Q: The target is a carbonyl reductase from Pseudomonadota, possibly just one domain of it: MGAAGGLDVLVNNAGIAGRASFDDPAVVDVFDRVIGVNLIGTFNVSQALVPALSARQGCVVHLCSVAGFVAGGSTTGYVVSKGAVRSLTQVMARDLAPHGIRVNAVAPGIMMSEMAVAQLNRPGGADWFLNRVLMKRIGETREVVDPVVFLASRMASFITGTILPVDGGFLAA

The starting design is a 64-residue minibinder: SNDDPFVLEGKEEQAEAREFAALVFKVFGYDVSKVTETITVKGEYKVLEFKHGEYKIIIVVATD

Here is the predicted structure of the unmutated complex.
Amino acid sequence: MGAAGGLDVLVNNAGIAGRASFDDPAVVDVFDRVIGVNLIGTFNVSQALVPALSARQGCVVHLCSVAGFVAGGSTTGYVVSKGAVRSLTQVMARDLAPHGIRVNAVAPGIMMSEMAVAQLNRPGGADWFLNRVLMKRIGETREVVDPVVFLASRMASFITGTILPVDGGFLAA
Amino acid sequence: SNDDPFVLEGKEEQAEAREFAALVFKVFGYDVSKVTETITVKGEYKVLEFKHGEYKIIIVVATD
């Protein structure tokens, strides 16, 4: 039960987006749901697994977002939740370091999705949609997975508390 | 409108989580065919556990 439940890697990839702007009354309920999933869920699972992570000196990788740094075109609840995950990464890194646990995050930018493809197909959409993406393309799923693997590996042994943008330069623009 | 193309869901469905875990184990040099999976539902999220021997990865995804 105790040591048999050891854990080497925790990846917190639970996330939903809510579609309500701040001036829409519906934002109140949407916000509660988005915070509940993206932030509270991440917090609760991570906290519960501290003993298992401690037993193996494991590591944690959170899925943050460029929306954790800037509002951009993202919705209210999503932006706030990812900003909170960014801060949570730093707090967990600080408090879990005595247990030998590293805690980092990736902050993906615009990644392959049905929504992203739809935006690229609109007239003039590539210029508008990719305006801040220095590499001028959307990212592939593997391009997020590989940095997560890196952060979880011994190649990242002196890396904790960092939020690594995987965004084709979006946040640098 | 809030139909913003920059809104990206970090949600990863069960099948995508399996592919991700397989890649992690493969990169770390484990035999992917020997990886076992356990799924626990906790309210609005799933806890997907993947093991090879003593090495364990947990990936958390939204239930919907």

How does it sit on the target?

A: All structures and outcomes here are computed, and none is confirmed by experiment. The binder's third strand pairs with the target's backbone between Asp8 and Ala14, through hydrogen bonds from binder Lys56, Ile58 and Val60. Its first helix lays Phe20, Leu23, Val24, Val27 and Phe28 over a largely hydrophobic patch around target Val145, Val148 and Val149. An early binder loop brings Phe6 against target Ile110. Salt bridges join binder Asp3 to target Arg19, and binder Glu44 and Asp64 to target Arg33. This design is the first incumbent, meaning the best so far, and each swap is made on the incumbent.

Q: True or false: with F6L, the binder no longer binds as well as the incumbent.

A: False; it is predicted to bind about as well. The leucine keeps this loop position against target Ile110 and adds contacts with target Val66, Gly109 and Tyr78, so an aromatic ring seems dispensable. With no clear gain, Phe6 stays.

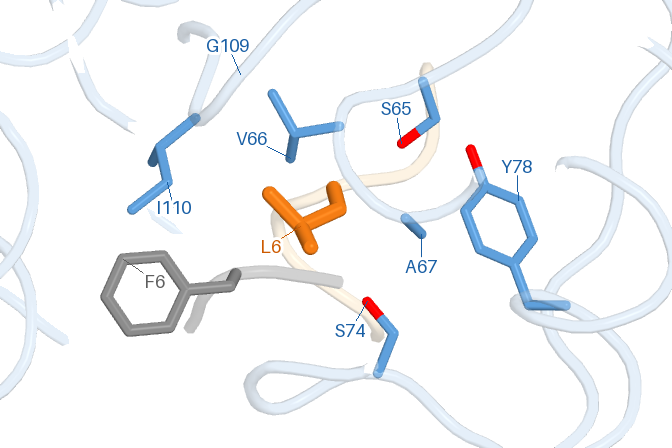
F6L near target Val66, Tyr78 and Ile110, with the old binder laid onto the new pose, the old side chain gray, the new one orange and target residues blue. Each close-up shows one of several predicted models, with close polar atoms joined by dashes; the text goes by what most predictions agree on, which may be fewer bonds.

Q: Predict the consequence of F20W/I59L for target engagement.

A: Weaker engagement is expected. On the binder's helix, Trp20 keeps the phenylalanine's partners, target Val11, Val145 and Val148, and also reaches Leu63 and Val144. On its third strand, Leu59 rests against target Val11, which isoleucine only grazes. More contact need not mean a better fit, though neither swap can be blamed alone. Both are dropped.

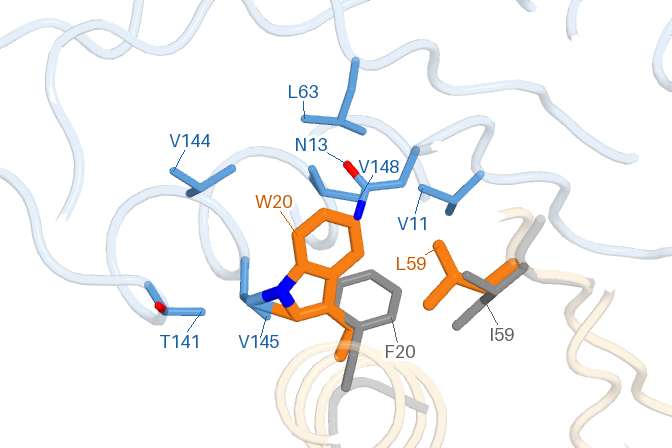
F20W/I59L with target Val11, Leu63, Val144, Val145 and Val148.

Q: Real talk, is I59N/V61K bad news for binding?

A: Yes, predicted binding suffers badly. Binder Ile59 and Val61 only brush the target, around Val11, Asn13 and Ala14, and the variant cannot be placed reliably enough to read new contacts. Polar side chains on both sides of binder Val60 may unsettle the pairing strand, but that is an inference. The incumbent stands.

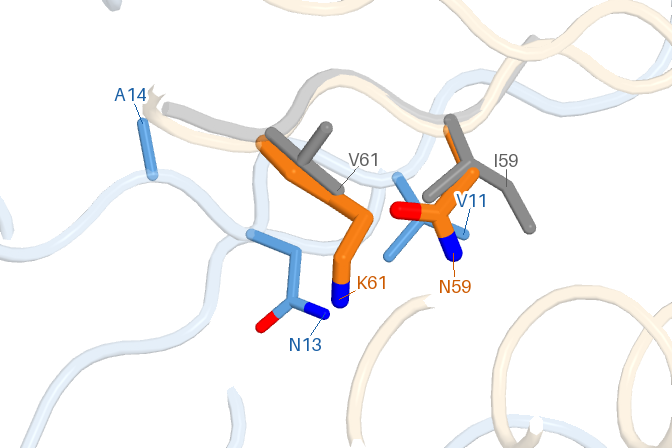
I59N/V61K with target Val11, Asn13 and Ala14.

Q: Before I put K56N on the order sheet, does it hurt binding?

A: No, it is essentially neutral in the prediction. Like lysine, asparagine at this strand position touches target Leu7 and hydrogen-bonds with target Gly6, Asp8 and Val9. Much of that uses the binder's backbone, which probably explains the tolerance. Lys56 remains.

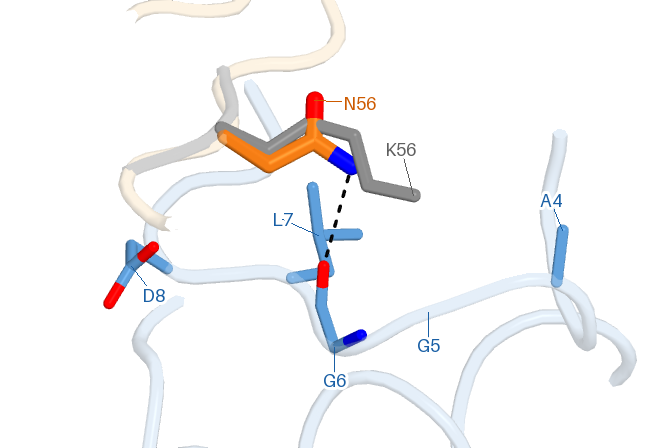
K56N beside target Gly6, Leu7 and Asp8.

Q: Describe how the E9A design binds compared with the incumbent.

A: It is modelled to bind much as the incumbent does. Binder Glu9, in the early loop, leans on target Ile16, while alanine finds no lasting partner. That contact appears to matter little, and the swap is not kept.

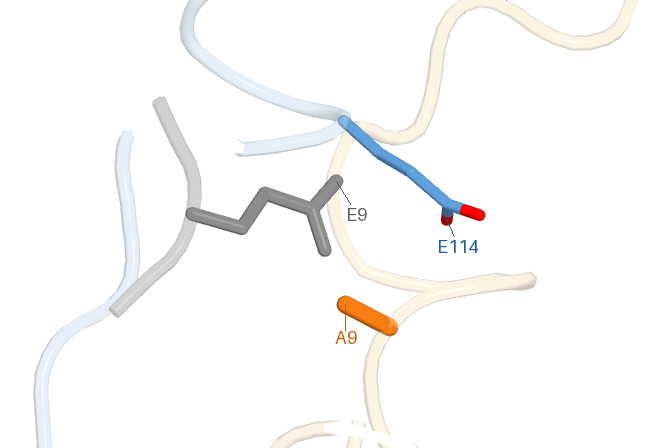
E9A near target Glu114, with the old binder laid onto the new pose.

Q: True or false: I58R leaves the binder binding less well than the incumbent.

A: True, predicted binding is weaker. Binder Ile58, in the pairing strand, nestles among target Leu7, Leu10 and Leu49. Arginine preserves the backbone hydrogen bonds but loses Leu10, and binder Val27 parts from target Val149. A charged side chain probably suits this leucine cluster poorly, so Ile58 stays.

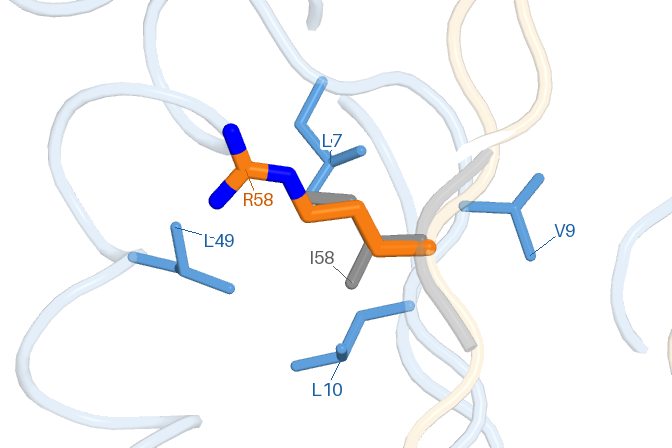
I58R among target Leu7, Val9, Leu10 and Leu49.

Q: What do you predict I57L does to target engagement?

A: Probably nothing much. Either side chain gives this strand position a similar hydrophobic contact with target Val9. Binder Asp4 and Leu8 pick up contacts elsewhere, but with no predicted benefit, so the incumbent holds.

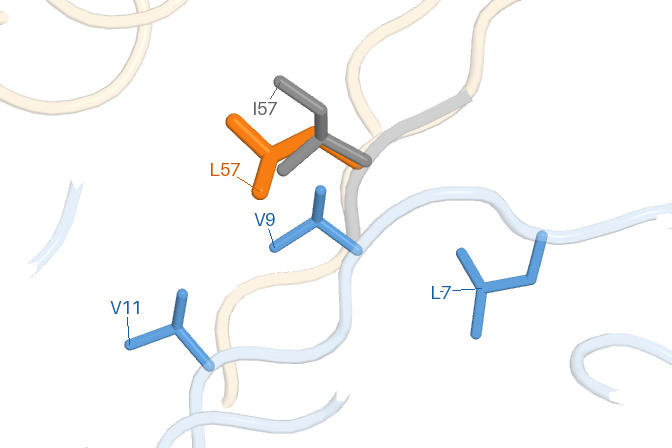
I57L with target Leu7, Val9 and Val11.

Q: Is E44D bad news for binding?

A: No, the prediction is neutral. The shorter aspartate in this binder loop still touches target Val37 but gives up the salt bridge to target Arg33. Either that bridge contributes little, or new contacts from binder Asp4 and Leu8 offset it. Glu44 is retained.

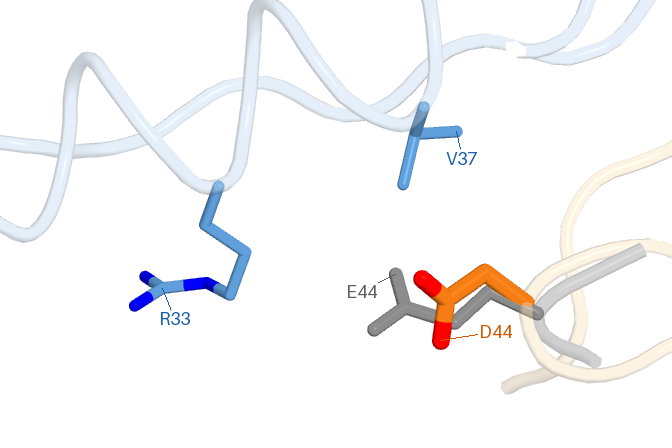
E44D beside target Arg33 and Val37.

Q: Before I order E13Q, tell me: does it hurt binding?

A: No, it is predicted to help a great deal. Binder Glu13, in the first helix, has no stable partner on the target, whereas glutamine hydrogen-bonds to the backbone of target Gly15. An amide can donate a hydrogen bond where a carboxylate cannot, which may be the reason. Binder Leu8 also gains target Ser113, and binder Glu12 bonds to the backbone of target Glu114 despite their like charges. This design becomes the incumbent.

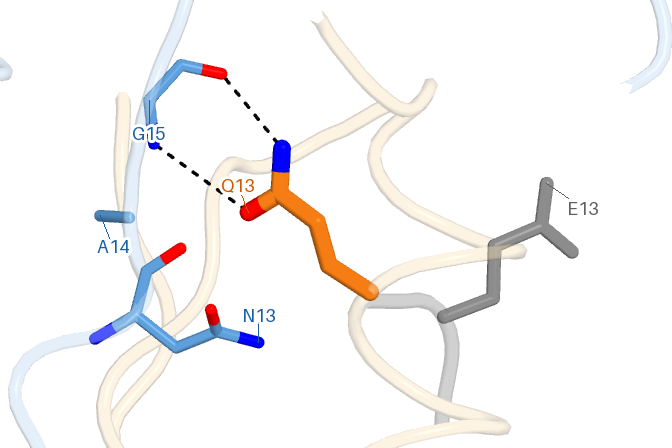
E13Q near target Asn13, Ala14 and Gly15, with the old binder laid onto the new pose.

Q: How does the Q13S design bind compared with that incumbent?

A: More weakly, by the prediction. Serine is polar but presumably too short to reach target Gly15, and the hydrogen bond disappears. The binder's early loop also loses contacts with target Ile16, Ala17 and Ser113. Merely being uncharged seems insufficient here, and Gln13 carries forward.

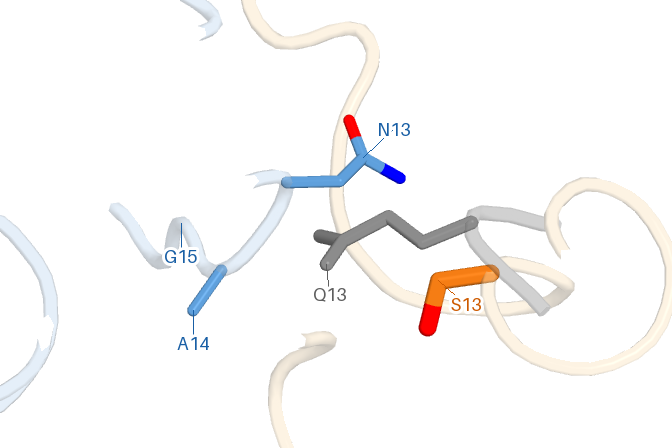
Q13S with target Asn13, Ala14 and Gly15.

Q: True or false: with E9S, the binder falls short of the incumbent.

A: False; it is predicted to bind better. In this background neither glutamate nor serine at binder position 9 holds a contact with the target. Binder Asp4 newly rests on target Thr75, which could reflect a shift in the loop, but the contacts do not really explain the gain. E9S joins E13Q in the incumbent.

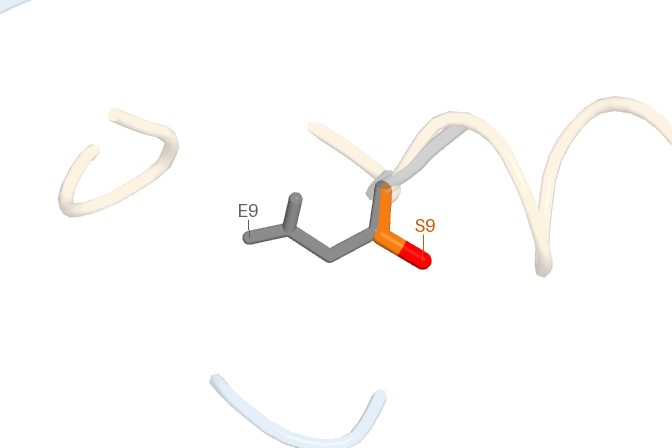
E9S, with no target residue close enough to be drawn.

Q: Predict the consequence of V60L/V61W for target engagement.

A: Much weaker engagement is expected. Binder Leu60 keeps the strand's backbone bonds and its contact with target Val45, and now presses on target Ala14. Binder Trp61, like valine, only skims target Asn13 and Ala14. Farther off, binder Asp4 loses target Thr75 and binder Leu8 loses target Ser113. The added bulk may disturb how the binder sits, though the swaps cannot be separated. Neither is kept.

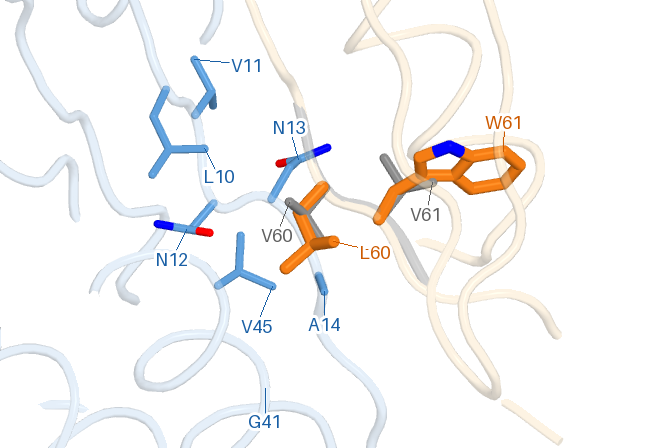
V60L/V61W with target Val11, Asn13, Ala14 and Val45.

Q: Frankly, is E16M/F28E bad news for binding?

A: No, good news: computed binding rises. Both lie in the binder's first helix. Met16 gives up glutamate's hydrogen bond to target Asn13, keeps target Thr141 and adds the hydrophobic target Val144. Glu28 trades phenylalanine's contact with target Ser153 for a salt bridge to target Arg154. Each looks chemically well matched, but either could supply the gain. Both enter the incumbent.

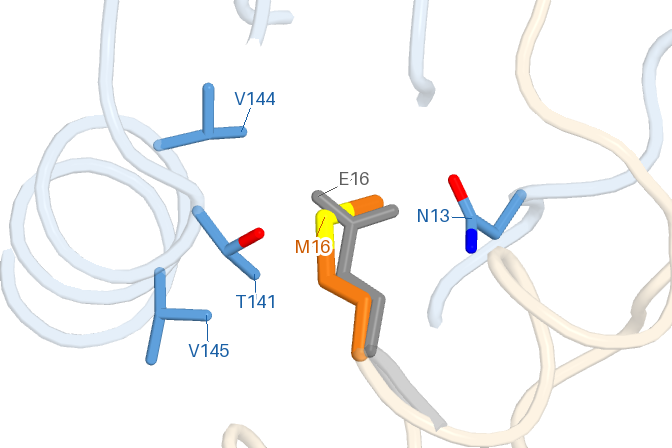
E16M with target Asn13, Thr141, Val144 and Val145.

Q: Before F6Y goes on the order sheet, does it hurt binding?

A: No, it is predicted to be about neutral. Binder Phe6 now lies among target Val66, Ser74, Gly109, Ile110 and Phe170. Tyrosine loses Gly109 and Phe170 but picks up target Gly73. Taken with leucine, this suggests the site accepts various large, mostly nonpolar side chains. Phe6 stays.

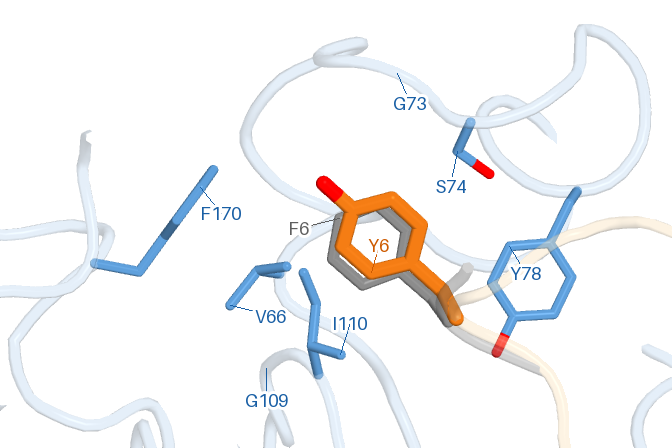
F6Y among target Val66, Gly73, Ser74, Ile110 and Phe170.

Q: Describe how the S9N/Y45T design binds compared with the incumbent.

A: Modelled binding is about the same. Binder Asn9 just grazes target Glu114, where serine has no partner. On the binder's second strand, Thr45 loses tyrosine's contact with target Val45 and only brushes target Ala14 and Val37. A backbone hydrogen bond from binder Asp3 to target Arg19 also goes, at no apparent net cost. The incumbent is unchanged.

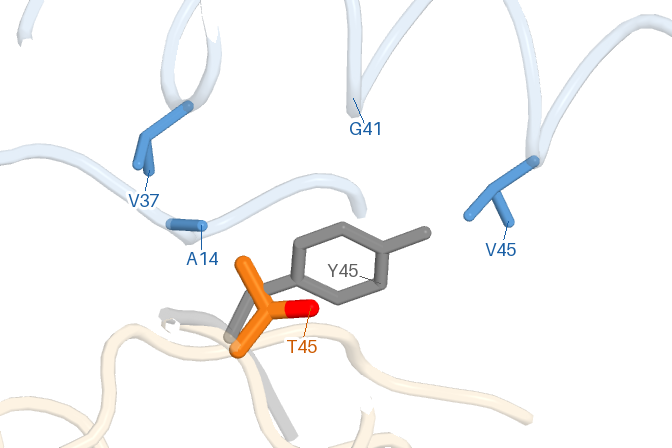
Y45T with target Ala14, Val37, Gly41 and Val45.

Q: True or false: with L23M/E54S, the binder no longer matches the incumbent.

A: False; it is expected to bind about as well. Methionine, like leucine, gives the binder's helix a hydrophobic contact with target Val149. At binder loop position 54, glutamate and serine alike scarcely reach target Asp8 and Arg56. Neither swap is carried forward.

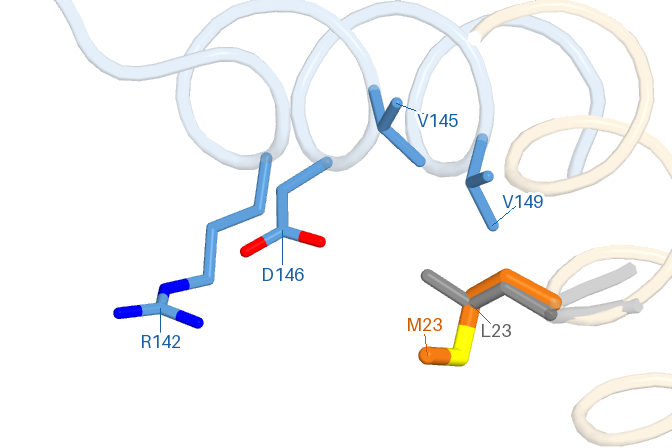
L23M near target Arg142, Val145, Asp146 and Val149.

Q: What does S9N alone do to target engagement?

A: No real change is predicted. Asparagine again gives the binder's loop only a glancing touch on target Glu114, which serine lacks. This suggests that it hides no sizeable penalty from Y45T in the paired design. Ser9 stays.

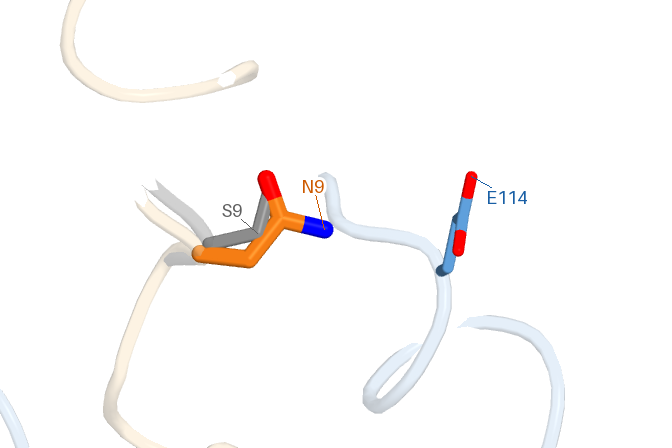
S9N beside target Glu114.

Q: Which design is best overall?

A: The one carrying E9S/E13Q/E16M/F28E, which is predicted to bind far better than the start and has a confidently modelled interface: SNDDPFVLSGKEQQAMAREFAALVFKVEGYDVSKVTETITVKGEYKVLEFKHGEYKIIIVVATD

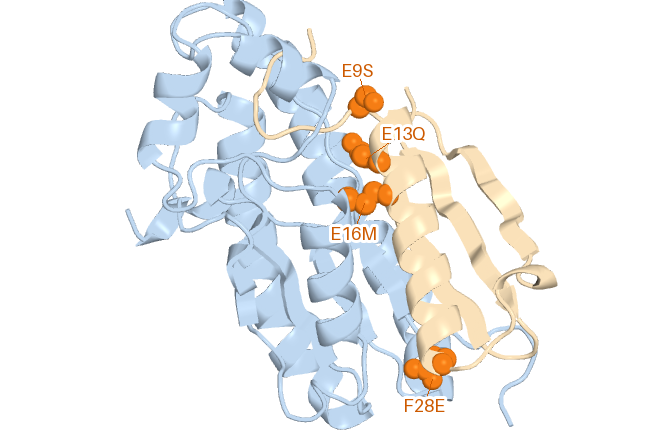
The whole final complex, with the target pale blue, the binder pale orange and the side chains that differ from the start as orange spheres.

Q: What does this target want from a binder?

A: The predictions favor a strand that pairs with target Asp8 through Ala14 using binder positions 56, 58 and 60, with a hydrophobic side chain such as Ile58 in the target's leucine cluster. Alongside it, binder Phe20, Leu23 and Val24 cover the valines around target Val149, and a large, mostly nonpolar residue at binder position 6 meets target Ile110.

The clearest preference is for glutamine at binder position 13, apparently because it can both reach and hydrogen-bond to the backbone of target Gly15. Serine or asparagine is favored over glutamate at binder position 9 once Gln13 is present, for unclear reasons. Met16 and Glu28 are favored as a pair, facing target Val144 and Arg154 respectively. Binder positions 23, 44, 45, 54, 56 and 57 tolerate the swaps tried.

The predictions argue against arginine at binder position 58 and serine or glutamate at 13. They also disfavor F20W/I59L and, most strongly, the polar I59N/V61K and bulky V60L/V61W pairs. All of those pairs alter the binder's strand at positions 59 to 61, so its β-branched, hydrophobic residues look safest left in place.